Designing a nanobody against a Weissella KTSC domain-containing protein

The target was a KTSC domain-containing protein from Weissella: MEWIPVVSSNLNAIYYDAADSTIYINFKNGTAYAYPNTSIELFNDLLSAPSKGQFHHLYIKHLPYRRIS

The starting nanobody, numbered sequentially like the target: QVQLVESGGGLVQAGGSLRLSCAASGNSFRRGLVGWYRQTPGSQRELVATINLYVANNAGNTNYVDSVKGRFTISGDNAKNTVYLQMSSLKPEDTAVYYCNLEKLDLRTGEPYDYWGQGTQVTVSS

This is the structural model for those sequences.
């Protein structure tokens, strides 16, 4: 998994797997989550968001997820 | 500028149904989190249901408070730029002013901002 490091108070790195249509988020507290059935458009918007923590809170946090670490 | 207009409220007997509509003008609901809220006199507005229009194809794009689960359904129609709240099995305690809210992030600051509609009265008689 090739994580993309980000500048954020809460997020450490993010990744998109196009084969699985899944956003992966690694948080600074050491946890990581997979959000299936998400688009590359949503991922690119997260990647470019001025506040990735606010973007995750508003648009991603409540989506179905799997904890992966 | 986005304007939100609710409609579909009214008087209905307990056990009945209503469909509320929230239509946006100026800008679309695209990339928005749209919510229905309700308020009784003397209380703060409380959340009823949300739809996350960023992820229209994700089955988890809607959320409901426990008191309305199984009775209310939120949905969107992108072609009409409209969000609906289908209310069934209505109870007197559902009586309130219902408001539509559109929340987005400011593209420059990343801070949330929102728009509210004027509200529509729903009255459920026993």

All structures and binding effects here were computed, and none was tested experimentally.

For predicted binding, putting alanine in place of the nanobody's Lys104, arginine in place of Leu105 and glutamate in place of Gly110 was very harmful. Leu105 had packed against the target's Gln54, Phe55, Leu58 and Tyr59, while the other two only grazed the surface. The variant had no reliable binding pose, plausibly because a charge suited that largely hydrophobic patch poorly. The starting design remained the baseline.

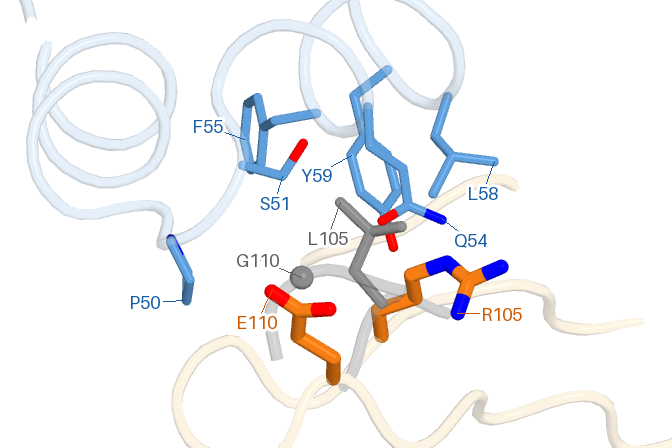
Arginine at nanobody position 105 and glutamate at 110 near target Gln54, Phe55, Leu58 and Tyr59, with old side chains gray, new ones orange and target residues blue. Only one of the repeated predictions is pictured each time, with dashes for its possible hydrogen bonds; the text follows the consensus of the predictions, so the two can differ.

All told, the design with isoleucine in place of Leu105, phenylalanine in place of Leu107 and isoleucine in place of Thr109 was predicted to bind much more weakly. It could not be placed confidently and was dropped. Positions 107 and 109 had merely brushed the target's Pro50. Isoleucine branches closer to the backbone than leucine, so shape at 105 may have mattered.

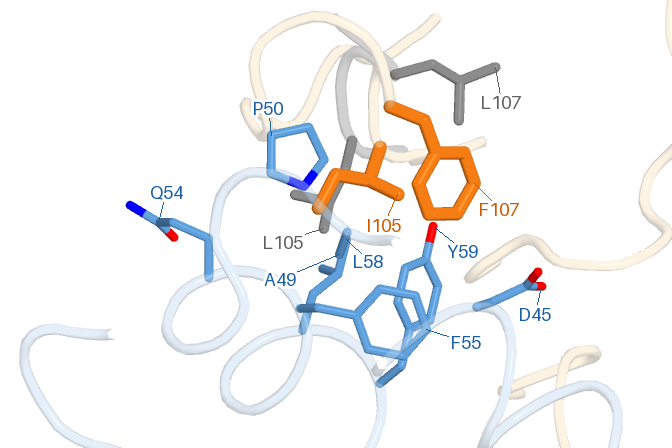
Isoleucine at 105 and phenylalanine at 107, with target Pro50, Phe55, Leu58 and Tyr59.

Next came asparagine in place of Glu103 with proline in place of Thr109. The pair badly hurt predicted binding and was discarded. Glu103 had rested against the target's Leu58, but no convincing complex formed after the change. Proline restricts the backbone and could have distorted the CDR3 loop.

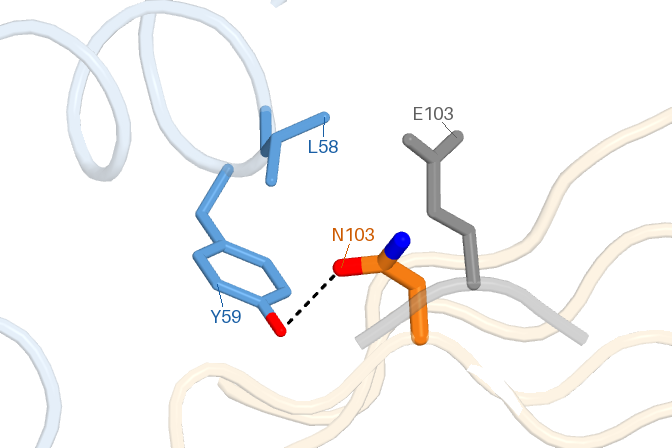
Asparagine at 103 near target Leu58 and Tyr59.

The design with phenylalanine in place of Leu33 and lysine in place of Glu103 showed improved predicted binding and became the baseline. Both positions lay against the target's Leu58 before and after, so the contacts did not explain the gain. Trading a negative charge for a positive one may have suited a site containing the target's Glu41 and Asp45.

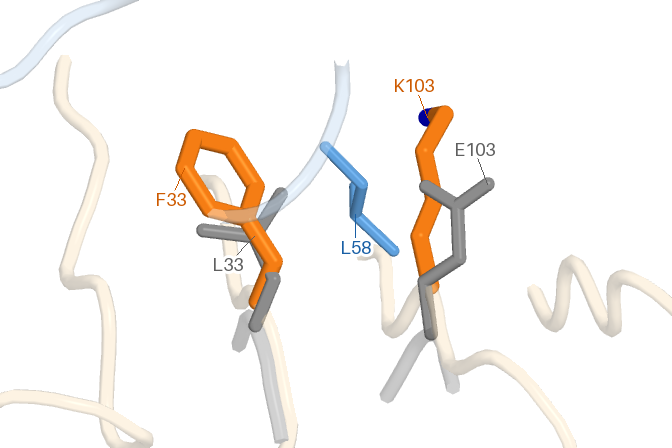
Phenylalanine at 33 and lysine at 103 beside target Leu58.

Threonine in place of Ser28, with leucine in place of Phe33, was essentially inconsequential for modeled binding, and the baseline stood. Position 28 made no stable contact either way, and leucine met the target's Leu58 just as phenylalanine had. This hinted that the previous gain owed more to Lys103.

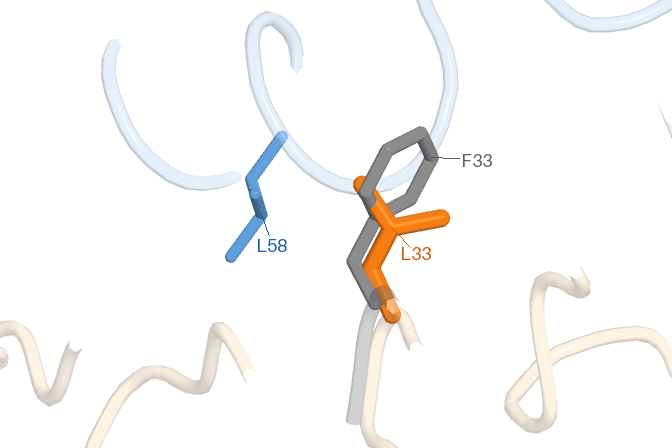
Leucine at 33 beside target Leu58.

With serine in place of Arg31, tyrosine in place of Phe33 and alanine in place of Leu105, the nanobody was expected to bind far more weakly. Arg31 had formed a salt bridge with the target's Asp45 and a backbone hydrogen bond to its Tyr59. Serine could not supply that charge, and alanine offered little of leucine's packing surface. The design lacked a credible pose and was set aside.

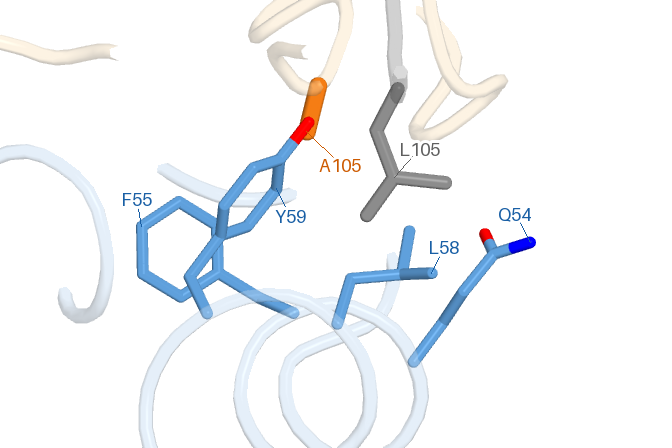
Alanine at 105 with target Gln54, Phe55, Leu58 and Tyr59.

Consider tyrosine in place of Asn58 and arginine in place of Lys104. They hurt predicted binding and were not kept. Asn58 had hydrogen-bonded to the target's backbone at Pro36 and Asn37. The tyrosine instead packed against the target's Asn37 and Thr38 and hydrogen-bonded to its Ser39, while position 104 stayed peripheral. The new contacts may not have compensated for the old ones.

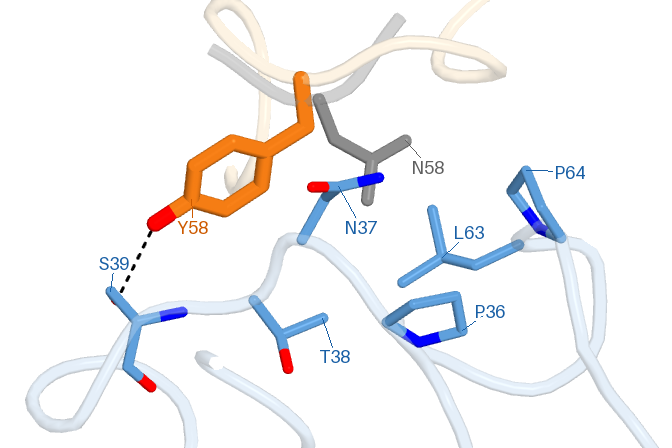
Tyrosine at 58 near target Pro36, Asn37, Thr38 and Ser39.

The design with leucine in place of Arg31 and phenylalanine in place of Leu107 showed sharply reduced predicted binding. No dependable pose emerged, and the baseline held. Leucine could not pair with the target's Asp45, a likely cost, although the larger ring at 107 might also have crowded the target's Pro50 or Phe55.

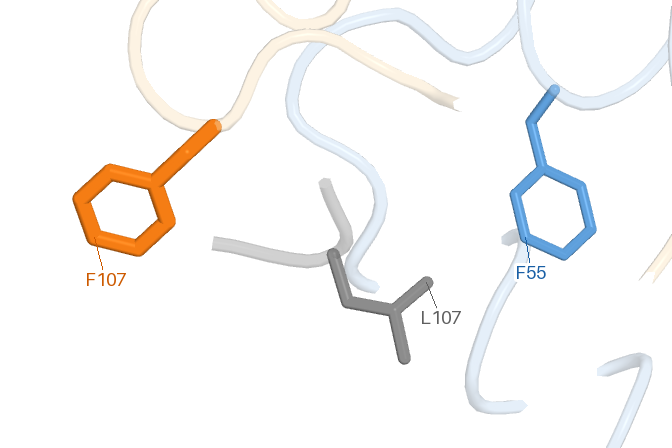
Phenylalanine at 107 near target Phe55, laid onto the earlier design's pose.

Tryptophan in place of Phe33, together with valine in place of Leu105, was very harmful to computed binding. Tryptophan still touched the target's Leu58. Valine kept contact with the target's Leu58 and Tyr59, including the backbone hydrogen bond, but lost Gln54 and Phe55, suggesting it was too short to span the patch. The nanobody's Asn58 also lost its bond to the target's Pro36. Neither substitution was retained.

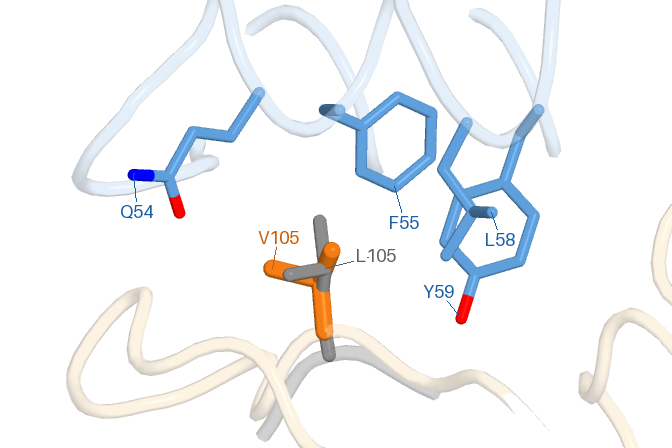
Valine at 105 with target Gln54, Phe55, Leu58 and Tyr59.

Overall, the design with leucine in place of Phe33 and tryptophan in place of Tyr54 was predicted to bind much more weakly, and it was dropped. Its placement on the target was uncertain. Tyr54 had packed against the target's Leu42, Asp45, Phe55 and Tyr59 and hydrogen-bonded to Asp45. Since leucine at 33 had been tolerated before, suspicion fell on tryptophan, which is bulkier and lacks the hydroxyl.

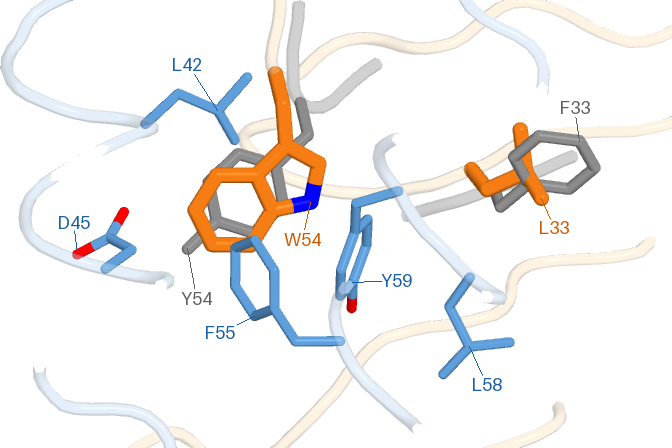
Tryptophan at 54 and leucine at 33, with target Leu42, Asp45, Phe55, Leu58 and Tyr59.

Now take glycine in place of Arg31 and isoleucine in place of Leu105. They severely hurt predicted binding, leaving no trustworthy pose, and were discarded. Glycine removed the side chain that paired with the target's Asp45, while isoleucine may have fitted its hydrophobic patch poorly. Either could have been responsible.

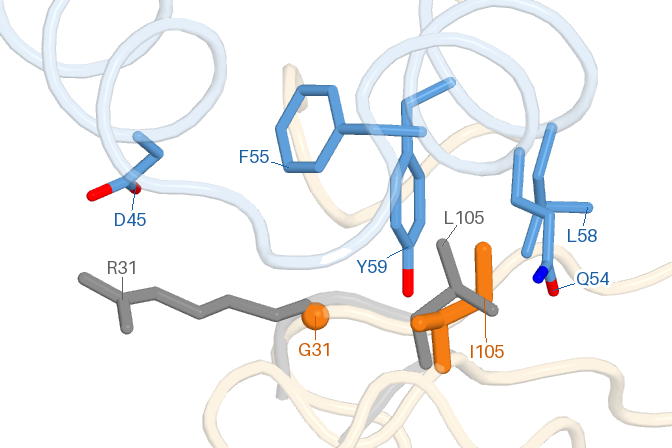
Glycine at 31 and isoleucine at 105, with target Asp45, Phe55, Leu58 and Tyr59.

The design with leucine in place of Arg31 and glutamate in place of Lys103 showed greatly reduced modeled binding, so the baseline stayed. Glutamate at 103 had been compatible with a bound pose in the starting design, yet this variant had no clear one. That pointed toward the loss of Arg31's salt bridge to the target's Asp45.

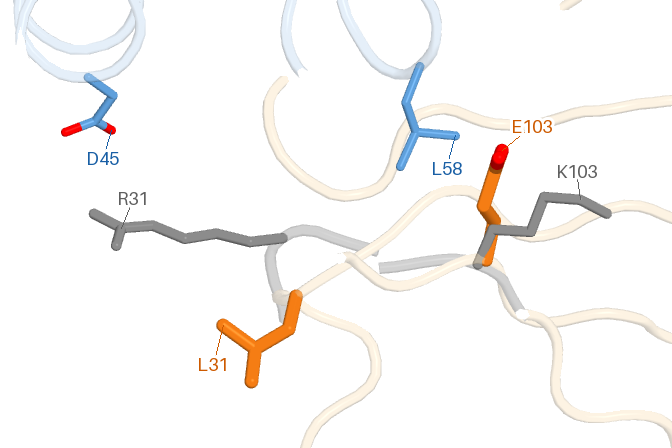
Leucine at 31 and glutamate at 103 with target Asp45 and Leu58, laid onto the earlier design's pose.

For predicted binding, threonine in place of Gly32 with leucine in place of Val55 was beneficial, and this became the baseline. Position 32 still only skimmed the target's Tyr59. Position 55 kept the target's Leu63 but lost Leu42, and the nanobody's Asn58 lost its bonds to the target backbone. However, Arg30 and Arg31 both regained salt bridges to the target's Glu41, present at the start but absent from the previous baseline. A small shift favoring those charge pairs could explain the gain.

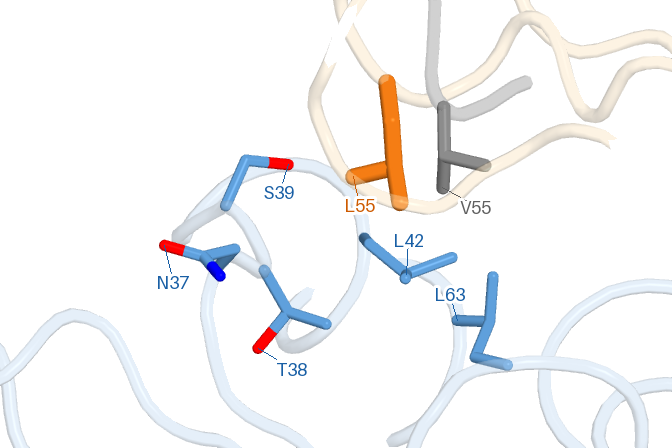
Leucine at 55 near target Thr38, Ser39, Leu42 and Leu63.

All told, the design with glutamate in place of Arg30, valine in place of Phe33 and tyrosine in place of Thr109 was expected to bind far more weakly. Both position 30 and Arg31 lost their salt bridges to the target's Glu41, consistent with repulsion between the glutamates. Position 33 kept the target's Leu58 and exchanged His62 for Tyr59, while 109 remained marginal. The baseline was unchanged.

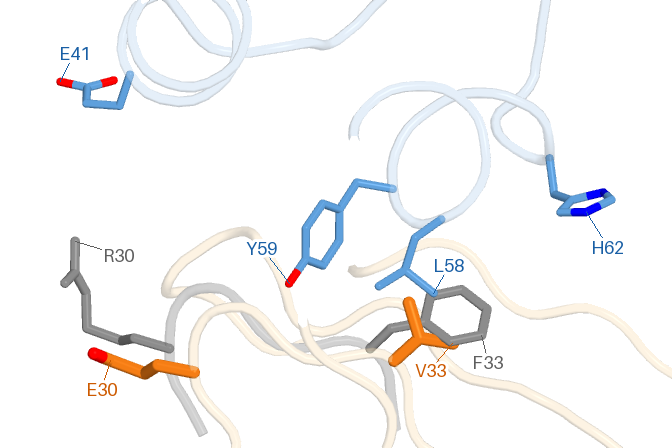
Glutamate at 30 and valine at 33, with target Glu41, Leu58, Tyr59 and His62.

Then came leucine in place of Phe33, leucine in place of Ala56 and glutamate in place of Asp114. They helped predicted binding and were carried forward. Leu33 kept the target's Leu58 but gave up His62, and the other two made no lasting contact. The benefit seemed indirect: the nanobody's Tyr54 reached the target's Glu41, Leu55 picked up its Leu42, and Asn58 again bonded to its Asn37 backbone.

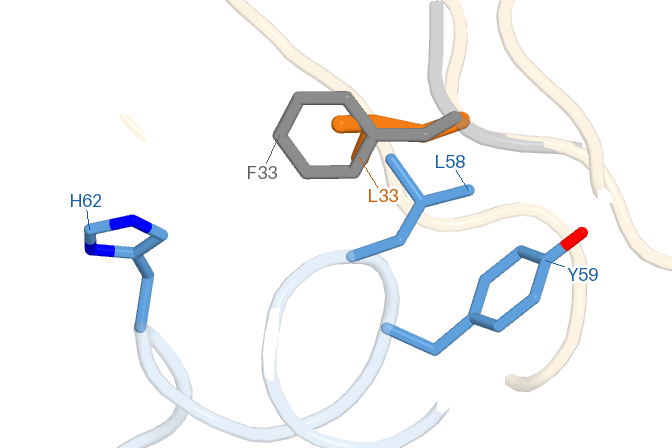
Leucine at 33 with target Leu58, Tyr59 and His62.

The design with valine in place of Arg108 and lysine in place of Glu111 showed roughly unchanged predicted binding and was not adopted. Position 108 only grazed the target's Pro50, and 111 had no persistent contact, before or after. Their distance from the main interface probably explained the indifference.

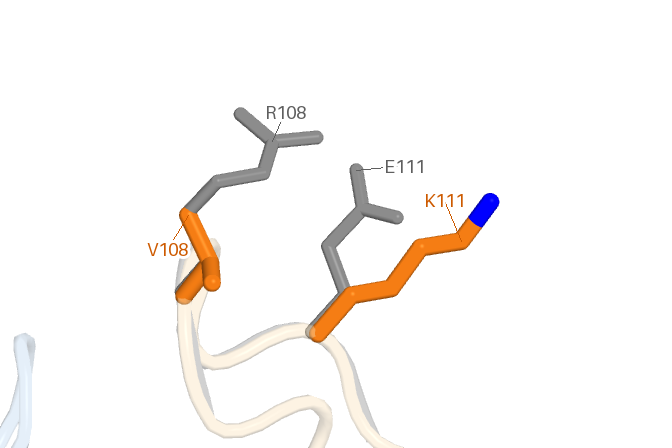
Valine at 108 and lysine at 111, with no target residue close enough to draw.

Leucine in place of Arg30, glutamate in place of Tyr54 and phenylalanine in place of Leu105 proved very harmful to predicted binding and were dropped. No convincing pose remained. Leucine could not pair with the target's Glu41, glutamate put a negative charge where tyrosine had met its Glu41 and Asp45, and phenylalanine may have been too bulky for the patch around its Phe55. Any of these could have contributed.

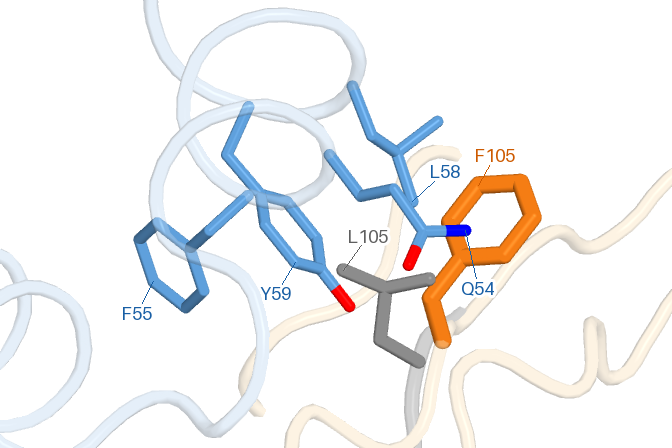
Phenylalanine at 105 with target Gln54, Phe55, Leu58 and Tyr59, laid onto the earlier design's pose.

The design with methionine in place of Val34 and valine in place of Arg108 was computed to bind more strongly, and both were kept. Position 34 had no stable target contact in either form, and 108 still just brushed the target's Pro50, so the contacts offered no explanation. Methionine might have adjusted the nanobody's internal packing, but it was never tried alone.

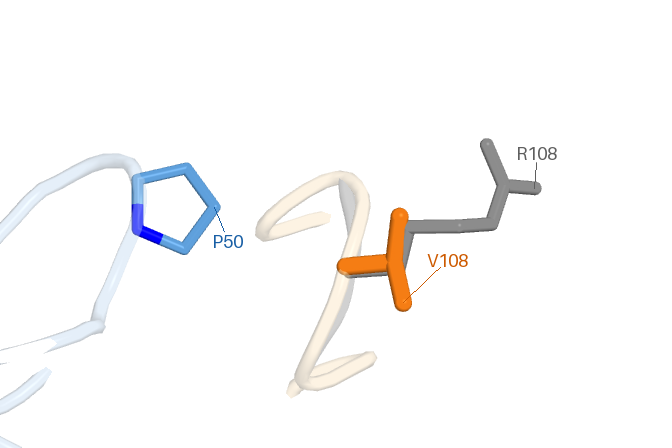
Valine at 108 near target Pro50.

That last design was the best overall, with a confidently modeled interface and far better predicted binding than the start. It carried Thr32, Met34, Leu55, Leu56, Lys103, Val108 and Glu114: QVQLVESGGGLVQAGGSLRLSCAASGNSFRRTLMGWYRQTPGSQRELVATINLYLLNNAGNTNYVDSVKGRFTISGDNAKNTVYLQMSSLKPEDTAVYYCNLKKLDLVTGEPYEYWGQGTQVTVSS

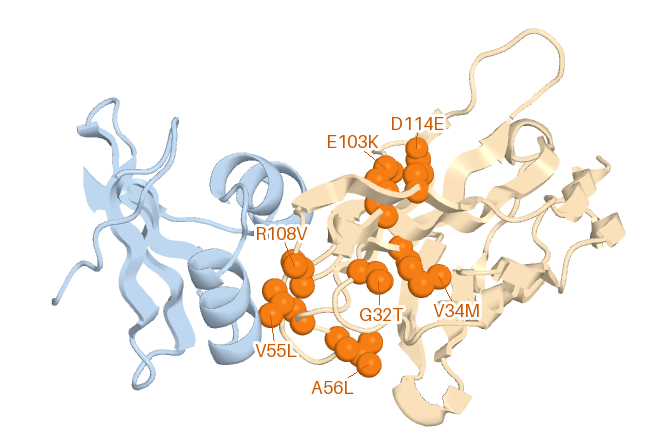
The final complex, with the target pale blue, the nanobody pale orange and side chains differing from the start as orange spheres.

The predictions favored nanobody arginines at 30 and 31 against the target's Glu41, with Arg31 also reaching Asp45. They favored tyrosine at 54, packing on the target's Leu42, Phe55 and Tyr59 while hydrogen-bonding to Asp45, and leucine at 105 across its Gln54, Phe55, Leu58 and Tyr59. Supporting these were nanobody leucine or phenylalanine at 33 and lysine at 103 against the target's Leu58, leucine at 55 against its Leu42 and Leu63, and asparagines at 52 and 58 bonding to its backbone. The modeled results argued against removing either arginine, bringing negative charge near the target's acidic pair, or altering the nanobody's Tyr54 or Leu105, even conservatively, although those substitutions always came with others.